The surface this minibinder covers is mostly beta strand, edged by loops, and it mixes acidic side chains with aromatic and other nonpolar ones. It belongs to a YubB ferredoxin-like domain-containing protein from Bacteroidaceae.

Target sequence: MANWCSTDYMFVGATENARRLLADLEQAVCADSWLAYVRKALLPESCGMDIPCRGEVSYLDDELHEYSDGLAGVRFSTETAWCACEELMQRIADKYALHPYYYTEEPGMGIFQTNDAEGVYFSARYMVDSESKGCEYFDDFEEVASVIREMTGIEVRQFEDVEPMLTEWNGHSFLLVHEIEIV

Starting binder, 90 residues: GRYPFAGIGSYINRMQVYLGSLANGPNKDEVPDEALEDIAKLDPRDVTVEELEKLAEKYKDYPLVQARYKLLAKILKEIKENNKYYKYFQ

Predicted starting complex, target first:
Amino acid sequence: MANWCSTDYMFVGATENARRLLADLEQAVCADSWLAYVRKALLPESCGMDIPCRGEVSYLDDELHEYSDGLAGVRFSTETAWCACEELMQRIADKYALHPYYYTEEPGMGIFQTNDAEGVYFSARYMVDSESKGCEYFDDFEEVASVIREMTGIEVRQFEDVEPMLTEWNGHSFLLVHEIEIV
Amino acid sequence: GRYPFAGIGSYINRMQVYLGSLANGPNKDEVPDEALEDIAKLDPRDVTVEELEKLAEKYKDYPLVQARYKLLAKILKEIKENNKYYKYFQ
């Protein structure tokens, strides 16, 4: 079974700290092993600790995301085995005095989660995966209801009605709807 | 809003969920056991568009499986075109 977990990050804090992290991550992704580089060069205090993480950085935005009031963010993504490397990432965030906002998904285990409760960096609250359109992300249920109406002809008024409707509809086409959990 | 694409791993995982669902439902004859084995072998860190296109051709007699391999190939092309660091993992 493939159990790859895909995670998008925005590490946010003081611009100088975000700039330092970005420069260091650029070095890490150029190393033979980004994870070995992170463990040795960025987190030497944790050397010898068995912090679980298996995977790769799949995307790194090489430009800071600048916000008001001296804040900036570092945007990157990972592909990791089974789960997000939450402990490792929190240790990186702590070292640079940044906050690690994220969206993570592992469809085989039904994980679709964000810690961004205010929706500043990761605003989507629903994921729809359909045979014809692939994966789409929406902020509001009304957008989900529109896709369902287009695909099935059925009106649903709230998320709680979706699973019963799909069960009764008994279609053979693939249509998967998930609410994104705020953790 | 649309999240930046995180890589092909979640889409491979979704295809495995999709094929498993077909294999346990009324369309089980549309999913040969070999298709489940092939998708489980893919590694998002080194899979290629050529590999996915070969898999799509391999399953030309199984339209539901073929369509999903074609979708993965399209997604991987889009990832490689938009992610400047992706090439370091190929």

All structures and binding effects here are computed, and none has been tested experimentally. Each variant mutates the running best, initially the starting binder.

Might Gly1Val, Val17Ile and Phe89Ala be expected to weaken binding? Gly1's backbone hydrogen-bonds to target Asp139, Val17 in the first helix grazes target Pro107 and Gly108, and Phe89 in the tail rests on target Val57.

Prediction: No, binding should be similar, so the running best stands. Val1 loses the hydrogen bond and Ala89 loses steady contact, while Ile17 settles against target Pro107. Losses and gains may cancel.

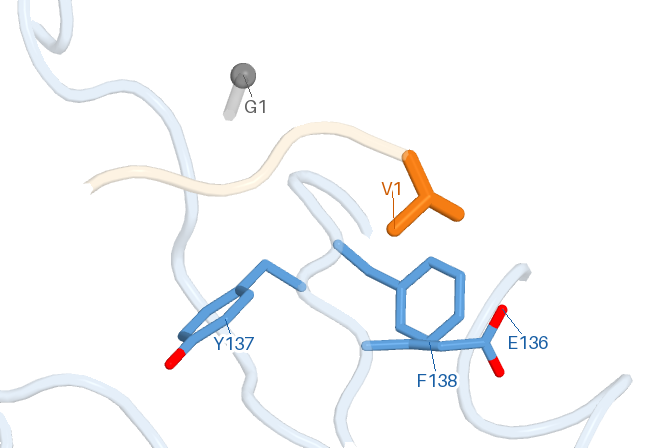
Gly1Val near target Glu136, Tyr137 and Phe138, with the old residue gray, the new orange and the target blue. Dashes in these pictures mark polar contacts in a single prediction; a bond that most other predictions lack is treated as absent in the text.

Is binding lower or higher after Ile8Met, Asp43Asn and Asn82Tyr? Ile8's backbone hydrogen-bonds to target Glu79, loop residue Asp43 brushes target Trp4, and Asn82 in the fourth helix has no steady partner.

Prediction: Lower. Met8 keeps the backbone bond and Tyr82 reaches target Tyr59 and Arg75. But the binder shifts, and its Tyr3 leaves target Tyr103, Phe122 and Ala124, which may outweigh the gains.

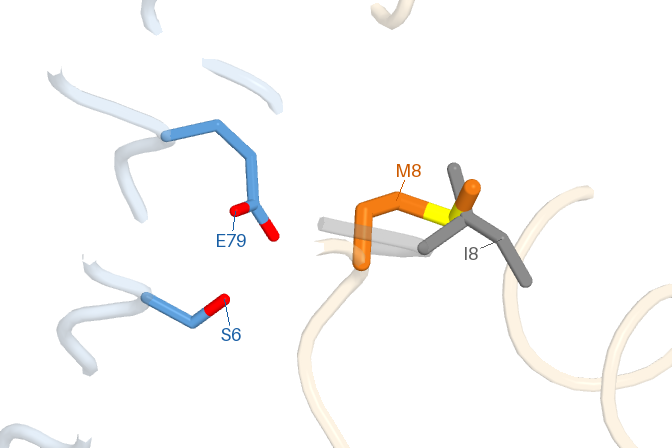
Ile8Met beside target Ser6 and Glu79.

Could Ile8His, Ser10Leu and Leu42His boost affinity? In the first helix, Ile8 hydrogen-bonds to target Glu79, and Ser10 to target Ser6 and Glu105. Loop residue Leu42 skims target Trp4.

Prediction: No, they likely reduce it. The hydrogen bonds from these positions disappear, His42 finds no partner, and the binder moves. Leucine may fit poorly where a small hydroxyl met an acid.

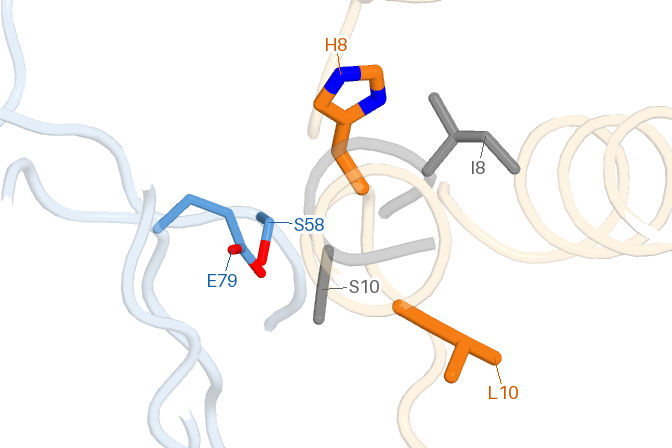
Ser10Leu and Ile8His with target Ser58 and Glu79, the old binder overlaid on the new pose.

Are Ile12Ser, Asn13Met and Tyr85Ile bad news for binding? Ile12 has no steady target contact. Its helix neighbor Asn13 hydrogen-bonds to target Glu106 and the backbone of Trp4 and Gly108, while Tyr85 in the tail lies against target Val29 and Leu60.

Prediction: Yes, binding suffers badly. The binder can no longer be placed reliably. Methionine cannot replace asparagine's hydrogen bonds, a plausible cause, though the other mutations may contribute.

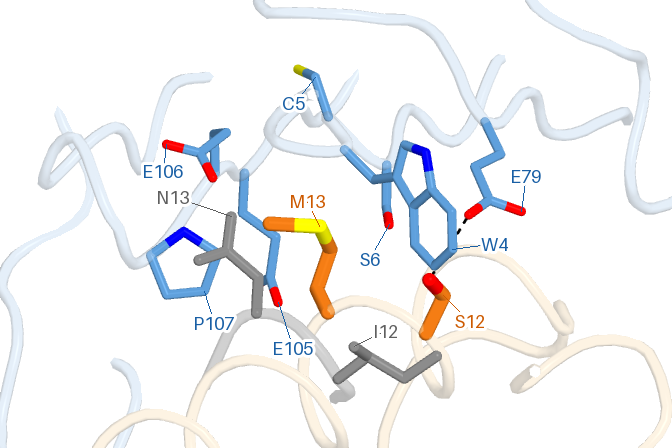
Asn13Met and Ile12Ser with target Trp4, Cys5, Ser6, Glu79, Glu105, Glu106 and Pro107.

Are Arg2Glu and Arg45Leu likely to be harmful? Both sit in loops, Arg2 without a steady partner and Arg45 against target Trp4 and Glu56.

Prediction: No, likely neutral, and the running best is unchanged. Glu2 grazes target Tyr137, and Leu45 lies against target Glu56 and Glu79. Neither arginine forms a salt bridge with the target, perhaps explaining why their charges seem dispensable.

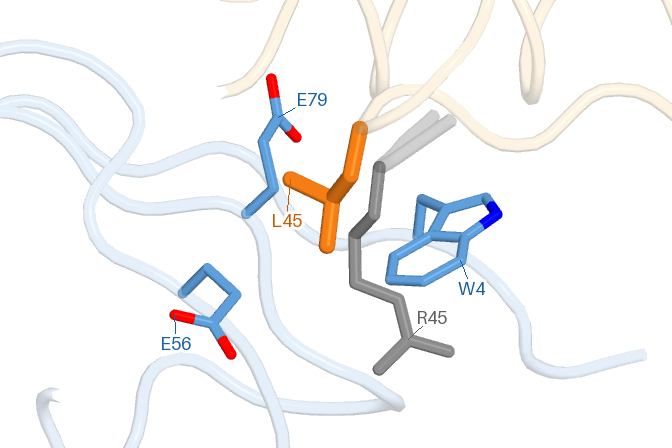
Arg45Leu with target Trp4, Glu56 and Glu79.

Does binding go down after Asn13Gln and Val17Met? Asn13 hydrogen-bonds to target Trp4, Glu106 and Gly108 and leans on Pro107. One helical turn along, Val17 only just reaches target Pro107 and Gly108.

Prediction: No, it goes up, and this becomes the running best. Gln13 keeps the bond to target Trp4's backbone, and both new residues press on target Pro107, as binder Ser10 now does. Better coverage of that proline may more than repay the lost hydrogen bonds.

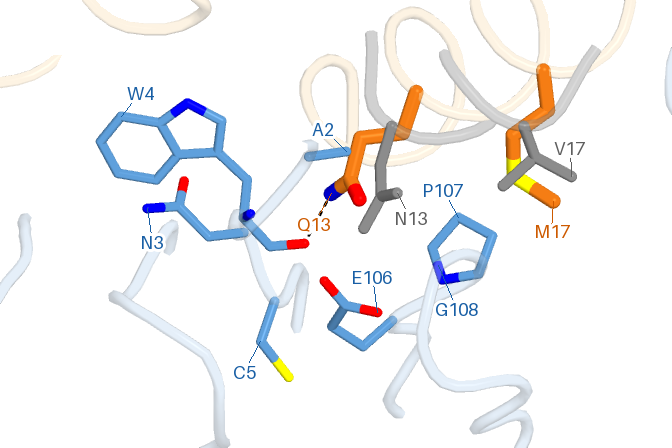
Asn13Gln and Val17Met with target residues including Trp4, Glu106, Pro107 and Gly108.

Might Pro4Leu, Ala40Ser and Leu71Ser make for poorer binding? Loop residue Pro4 brushes target Asp8 and Arg75, Ala40 in the second helix has no steady contact, and Leu71 in the fourth rests on target Gly134.

Prediction: No, binding should be far better, and this variant takes over as the running best. The new residues touch the target only lightly, so their contacts don't explain the gain. It may be indirect: binder Tyr3, Phe5 and Met17 gain packing against target Tyr103, Thr7 and Gly108, respectively.

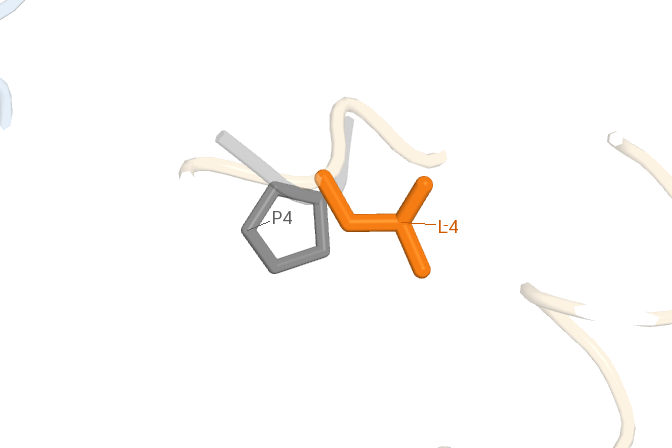
Pro4Leu, with no target residue close enough to draw.

Is binding lower or higher with Ile8Leu and Tyr88Leu? Ile8 bonds through its backbone to target Glu79, and Tyr88 in the tail lies on target Ser58.

Prediction: Essentially the same, so neither mutation is kept. Leu88 finds target Val29 instead, and Leu8 preserves the backbone bond, which apparently doesn't require isoleucine.

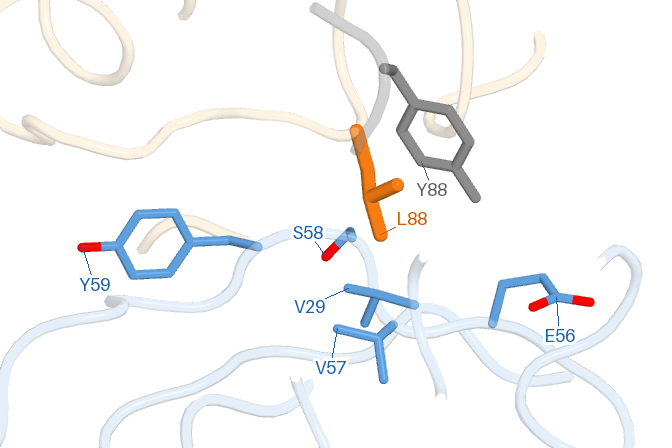
Tyr88Leu with target Val29, Glu56, Val57, Ser58 and Tyr59.

Could Phe5Arg, Ser10Asp and Gln13Asp strengthen binding? Loop residue Phe5 nestles among target Ser6, Thr7, Asp8, Tyr103, Glu105 and Tyr137. Ser10 hydrogen-bonds to target Ser6 and Glu105, and Gln13 now to target Trp4 and Gly108.

Prediction: No, they likely weaken it greatly. Arg5 forms a salt bridge with target Asp8, but Asp10 lands near target Glu105 and Asp13 near target Glu106. Repulsion between these acids probably contributes.

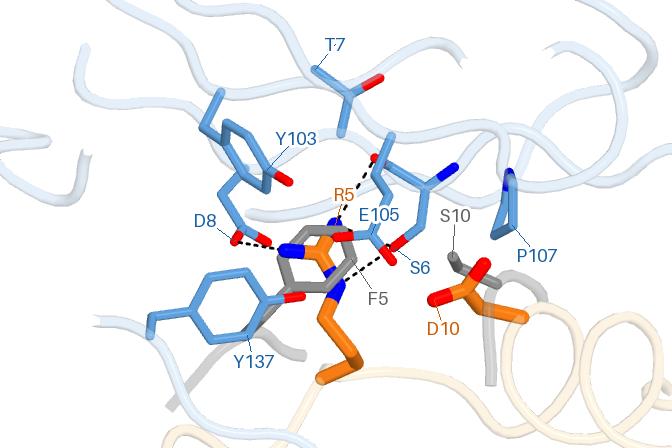
Phe5Arg and Ser10Asp with target residues including Ser6, Asp8, Tyr103, Glu105 and Tyr137.

Do Gly7Glu, Ile8His and Arg14Val spell trouble? Gly7 skims target Ser6 and Glu79, and Ile8 bonds to that glutamate. Arg14, in the first helix, forms salt bridges with target Glu105 and Asp129 and lies against Pro107 and Met127.

Prediction: Yes, binding suffers severely, and no trustworthy arrangement emerges. Removing a paired positive charge while adding an acid probably suits this acidic patch poorly.

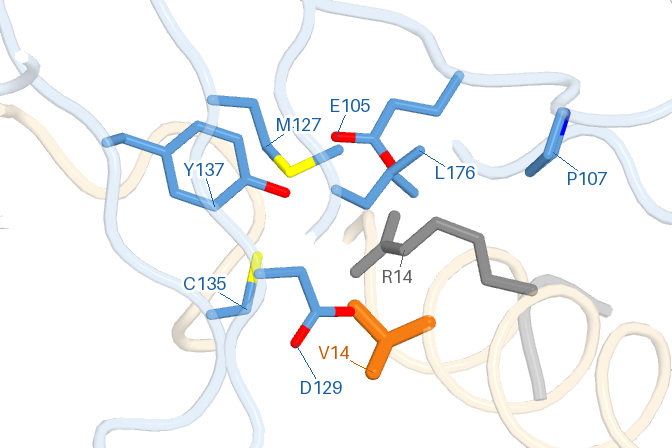
Arg14Val overlaid on the earlier pose, with target residues including Glu105, Pro107, Met127 and Asp129.

Are Gly1Arg, Tyr11Leu and Gln13Phe likely to hurt? Gly1 grazes target Tyr137, Phe138 and Glu143. In the first helix, Tyr11 rests on target Cys135 and Gln13 bonds to the target backbone at Trp4 and Gly108.

Prediction: Yes, likely a great deal. Arg1 finds no partner, and Leu11 still meets target Cys135. Phe13 covers target Asn3, Pro107 and Gly108 but lacks glutamine's hydrogen-bonding amide, a plausible source of the loss.

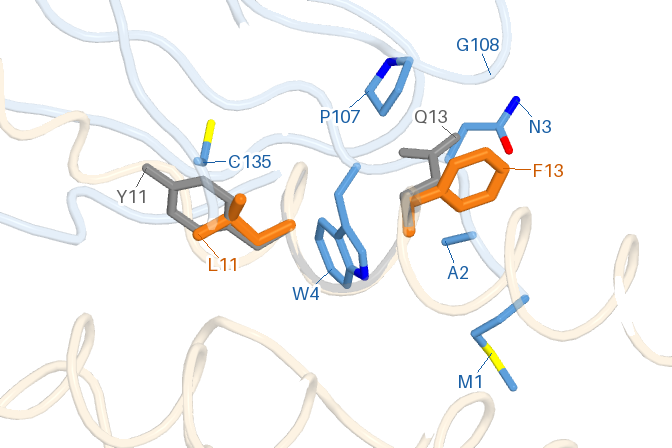
Gln13Phe and Tyr11Leu with target residues including Asn3, Trp4, Pro107, Gly108 and Cys135.

Does binding fall after Arg14Asn, Arg45Tyr and Asn82Tyr? Arg14 pairs with target Glu105 and Asp129, Arg45 leans on target Trp4 and Glu56, and Asn82 brushes target Tyr59.

Prediction: Yes, it falls steeply. Tyr45 adds hydrogen bonds to the target backbone at Glu56 and Glu79, and Tyr82 remains a light contact. Asn14 retains only target Pro107, so the missing salt bridges are the leading suspect.

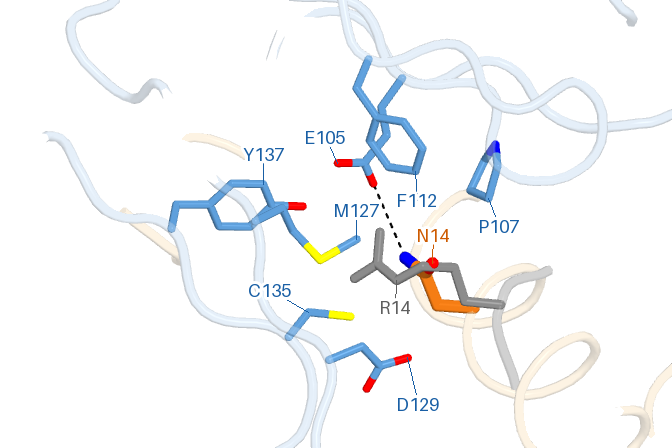
Arg14Asn with target residues including Glu105, Pro107, Met127 and Asp129.

Might the Phe5Leu, Gly9Glu and Ser40Ile variant bind more poorly? Phe5 occupies the patch by target Tyr103 and Tyr137, Gly9's backbone bonds to target Glu79, and Ser40 grazes target Met1.

Prediction: Yes, far poorer binding is expected. With no dependable placement, new contacts are unknown. Glu9 may crowd and repel target Glu79, and leucine may underfill the ring's space.

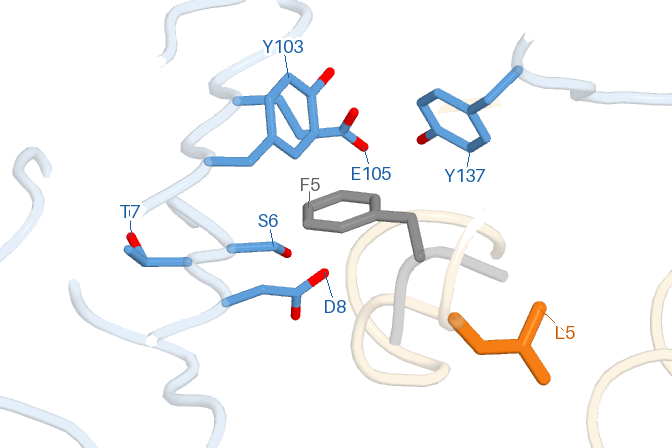
Phe5Leu with target Ser6, Thr7, Asp8, Tyr103, Glu105 and Tyr137.

Is binding lower or higher after Phe5Tyr, Tyr11Lys and Lys84Tyr? Phe5 sits against the target's strands, Tyr11 meets target Cys135, and Lys84 in the tail forms salt bridges with target Asp62 and Glu63.

Prediction: Much lower. Lys11 pairs with target Glu105, but Tyr84 loses the salt bridges and Tyr5 merely brushes target Asp8. Its added hydroxyl may not fit where phenylalanine sat.

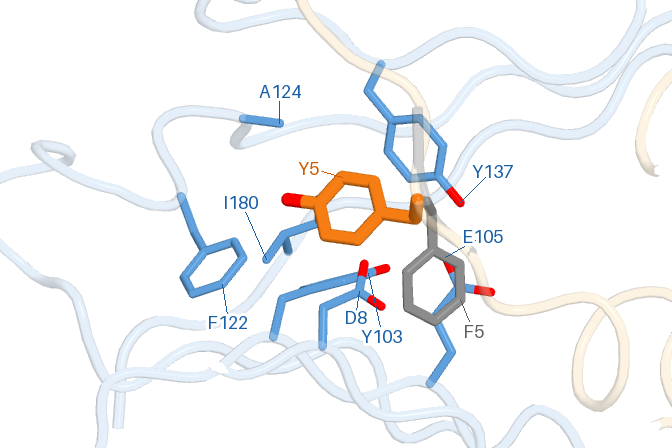
Phe5Tyr with target residues including Asp8, Tyr103, Glu105 and Tyr137.

Could Arg2Leu, Phe5Tyr and Ser71Leu boost binding? Arg2 and Ser71 lightly touch target Phe138 and Gly134, respectively, while Phe5 spans the patch between target Ser6 and Tyr137.

Prediction: No, they likely reduce it sharply. The leucines make little or no contact. Tyr5 moves toward target Phe122 and Ala124, bonding to the backbone of Ser123, and binder Tyr3 and Ala6 lose their hydrogen bonds to target Asp8. Tyrosine again seems to unsettle this loop, though it is never tested alone.

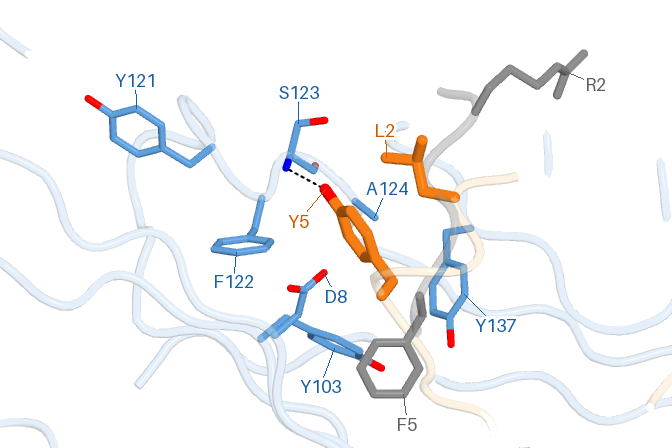
Phe5Tyr and Arg2Leu with target residues including Asp8, Tyr103, Phe122, Ser123 and Tyr137.

The overall best carries Pro4Leu, Asn13Gln, Val17Met, Ala40Ser and Leu71Ser. Its interface is confidently modeled, and it is predicted to bind far better than the start.

Final sequence: GRYLFAGIGSYIQRMQMYLGSLANGPNKDEVPDEALEDISKLDPRDVTVEELEKLAEKYKDYPLVQARYKSLAKILKEIKENNKYYKYFQ

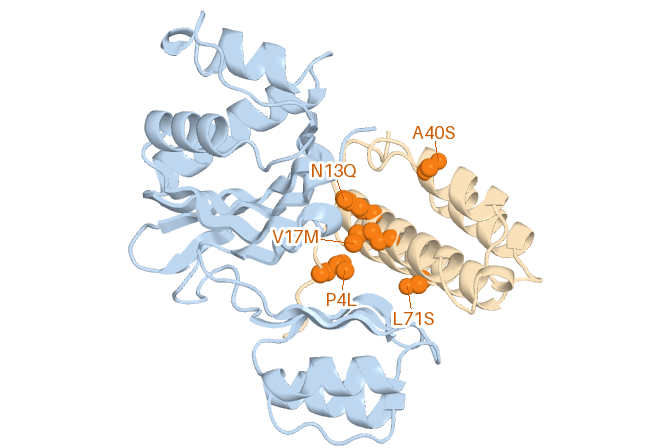
The final complex, with the target pale blue, the binder pale orange and side chains that differ from the start as orange spheres.

So what does this target want? The predictions favor an interface carried by the binder's opening loop and first helix. That means Tyr3 and Phe5 against the target's aromatic patch, a small hydroxyl at position 10, and Arg14 reaching target Glu105 and Asp129. They also favor an amide at 13 for the target backbone, best as glutamine alongside Met17 over target Pro107. In the tail, Lys84 supplies positive charge and Tyr85 aromatic packing. Leu4, Ser40 and Ser71 are favored as a group, for unclear reasons.

Because the mutations come in combinations, the warnings are inferences. The predictions argue against acids at binder positions 7, 9, 10 and 13, nonpolar side chains at 10 or 13, and replacing Phe5 or Arg14. Extra contacts elsewhere do not appear to make up for disturbing that core.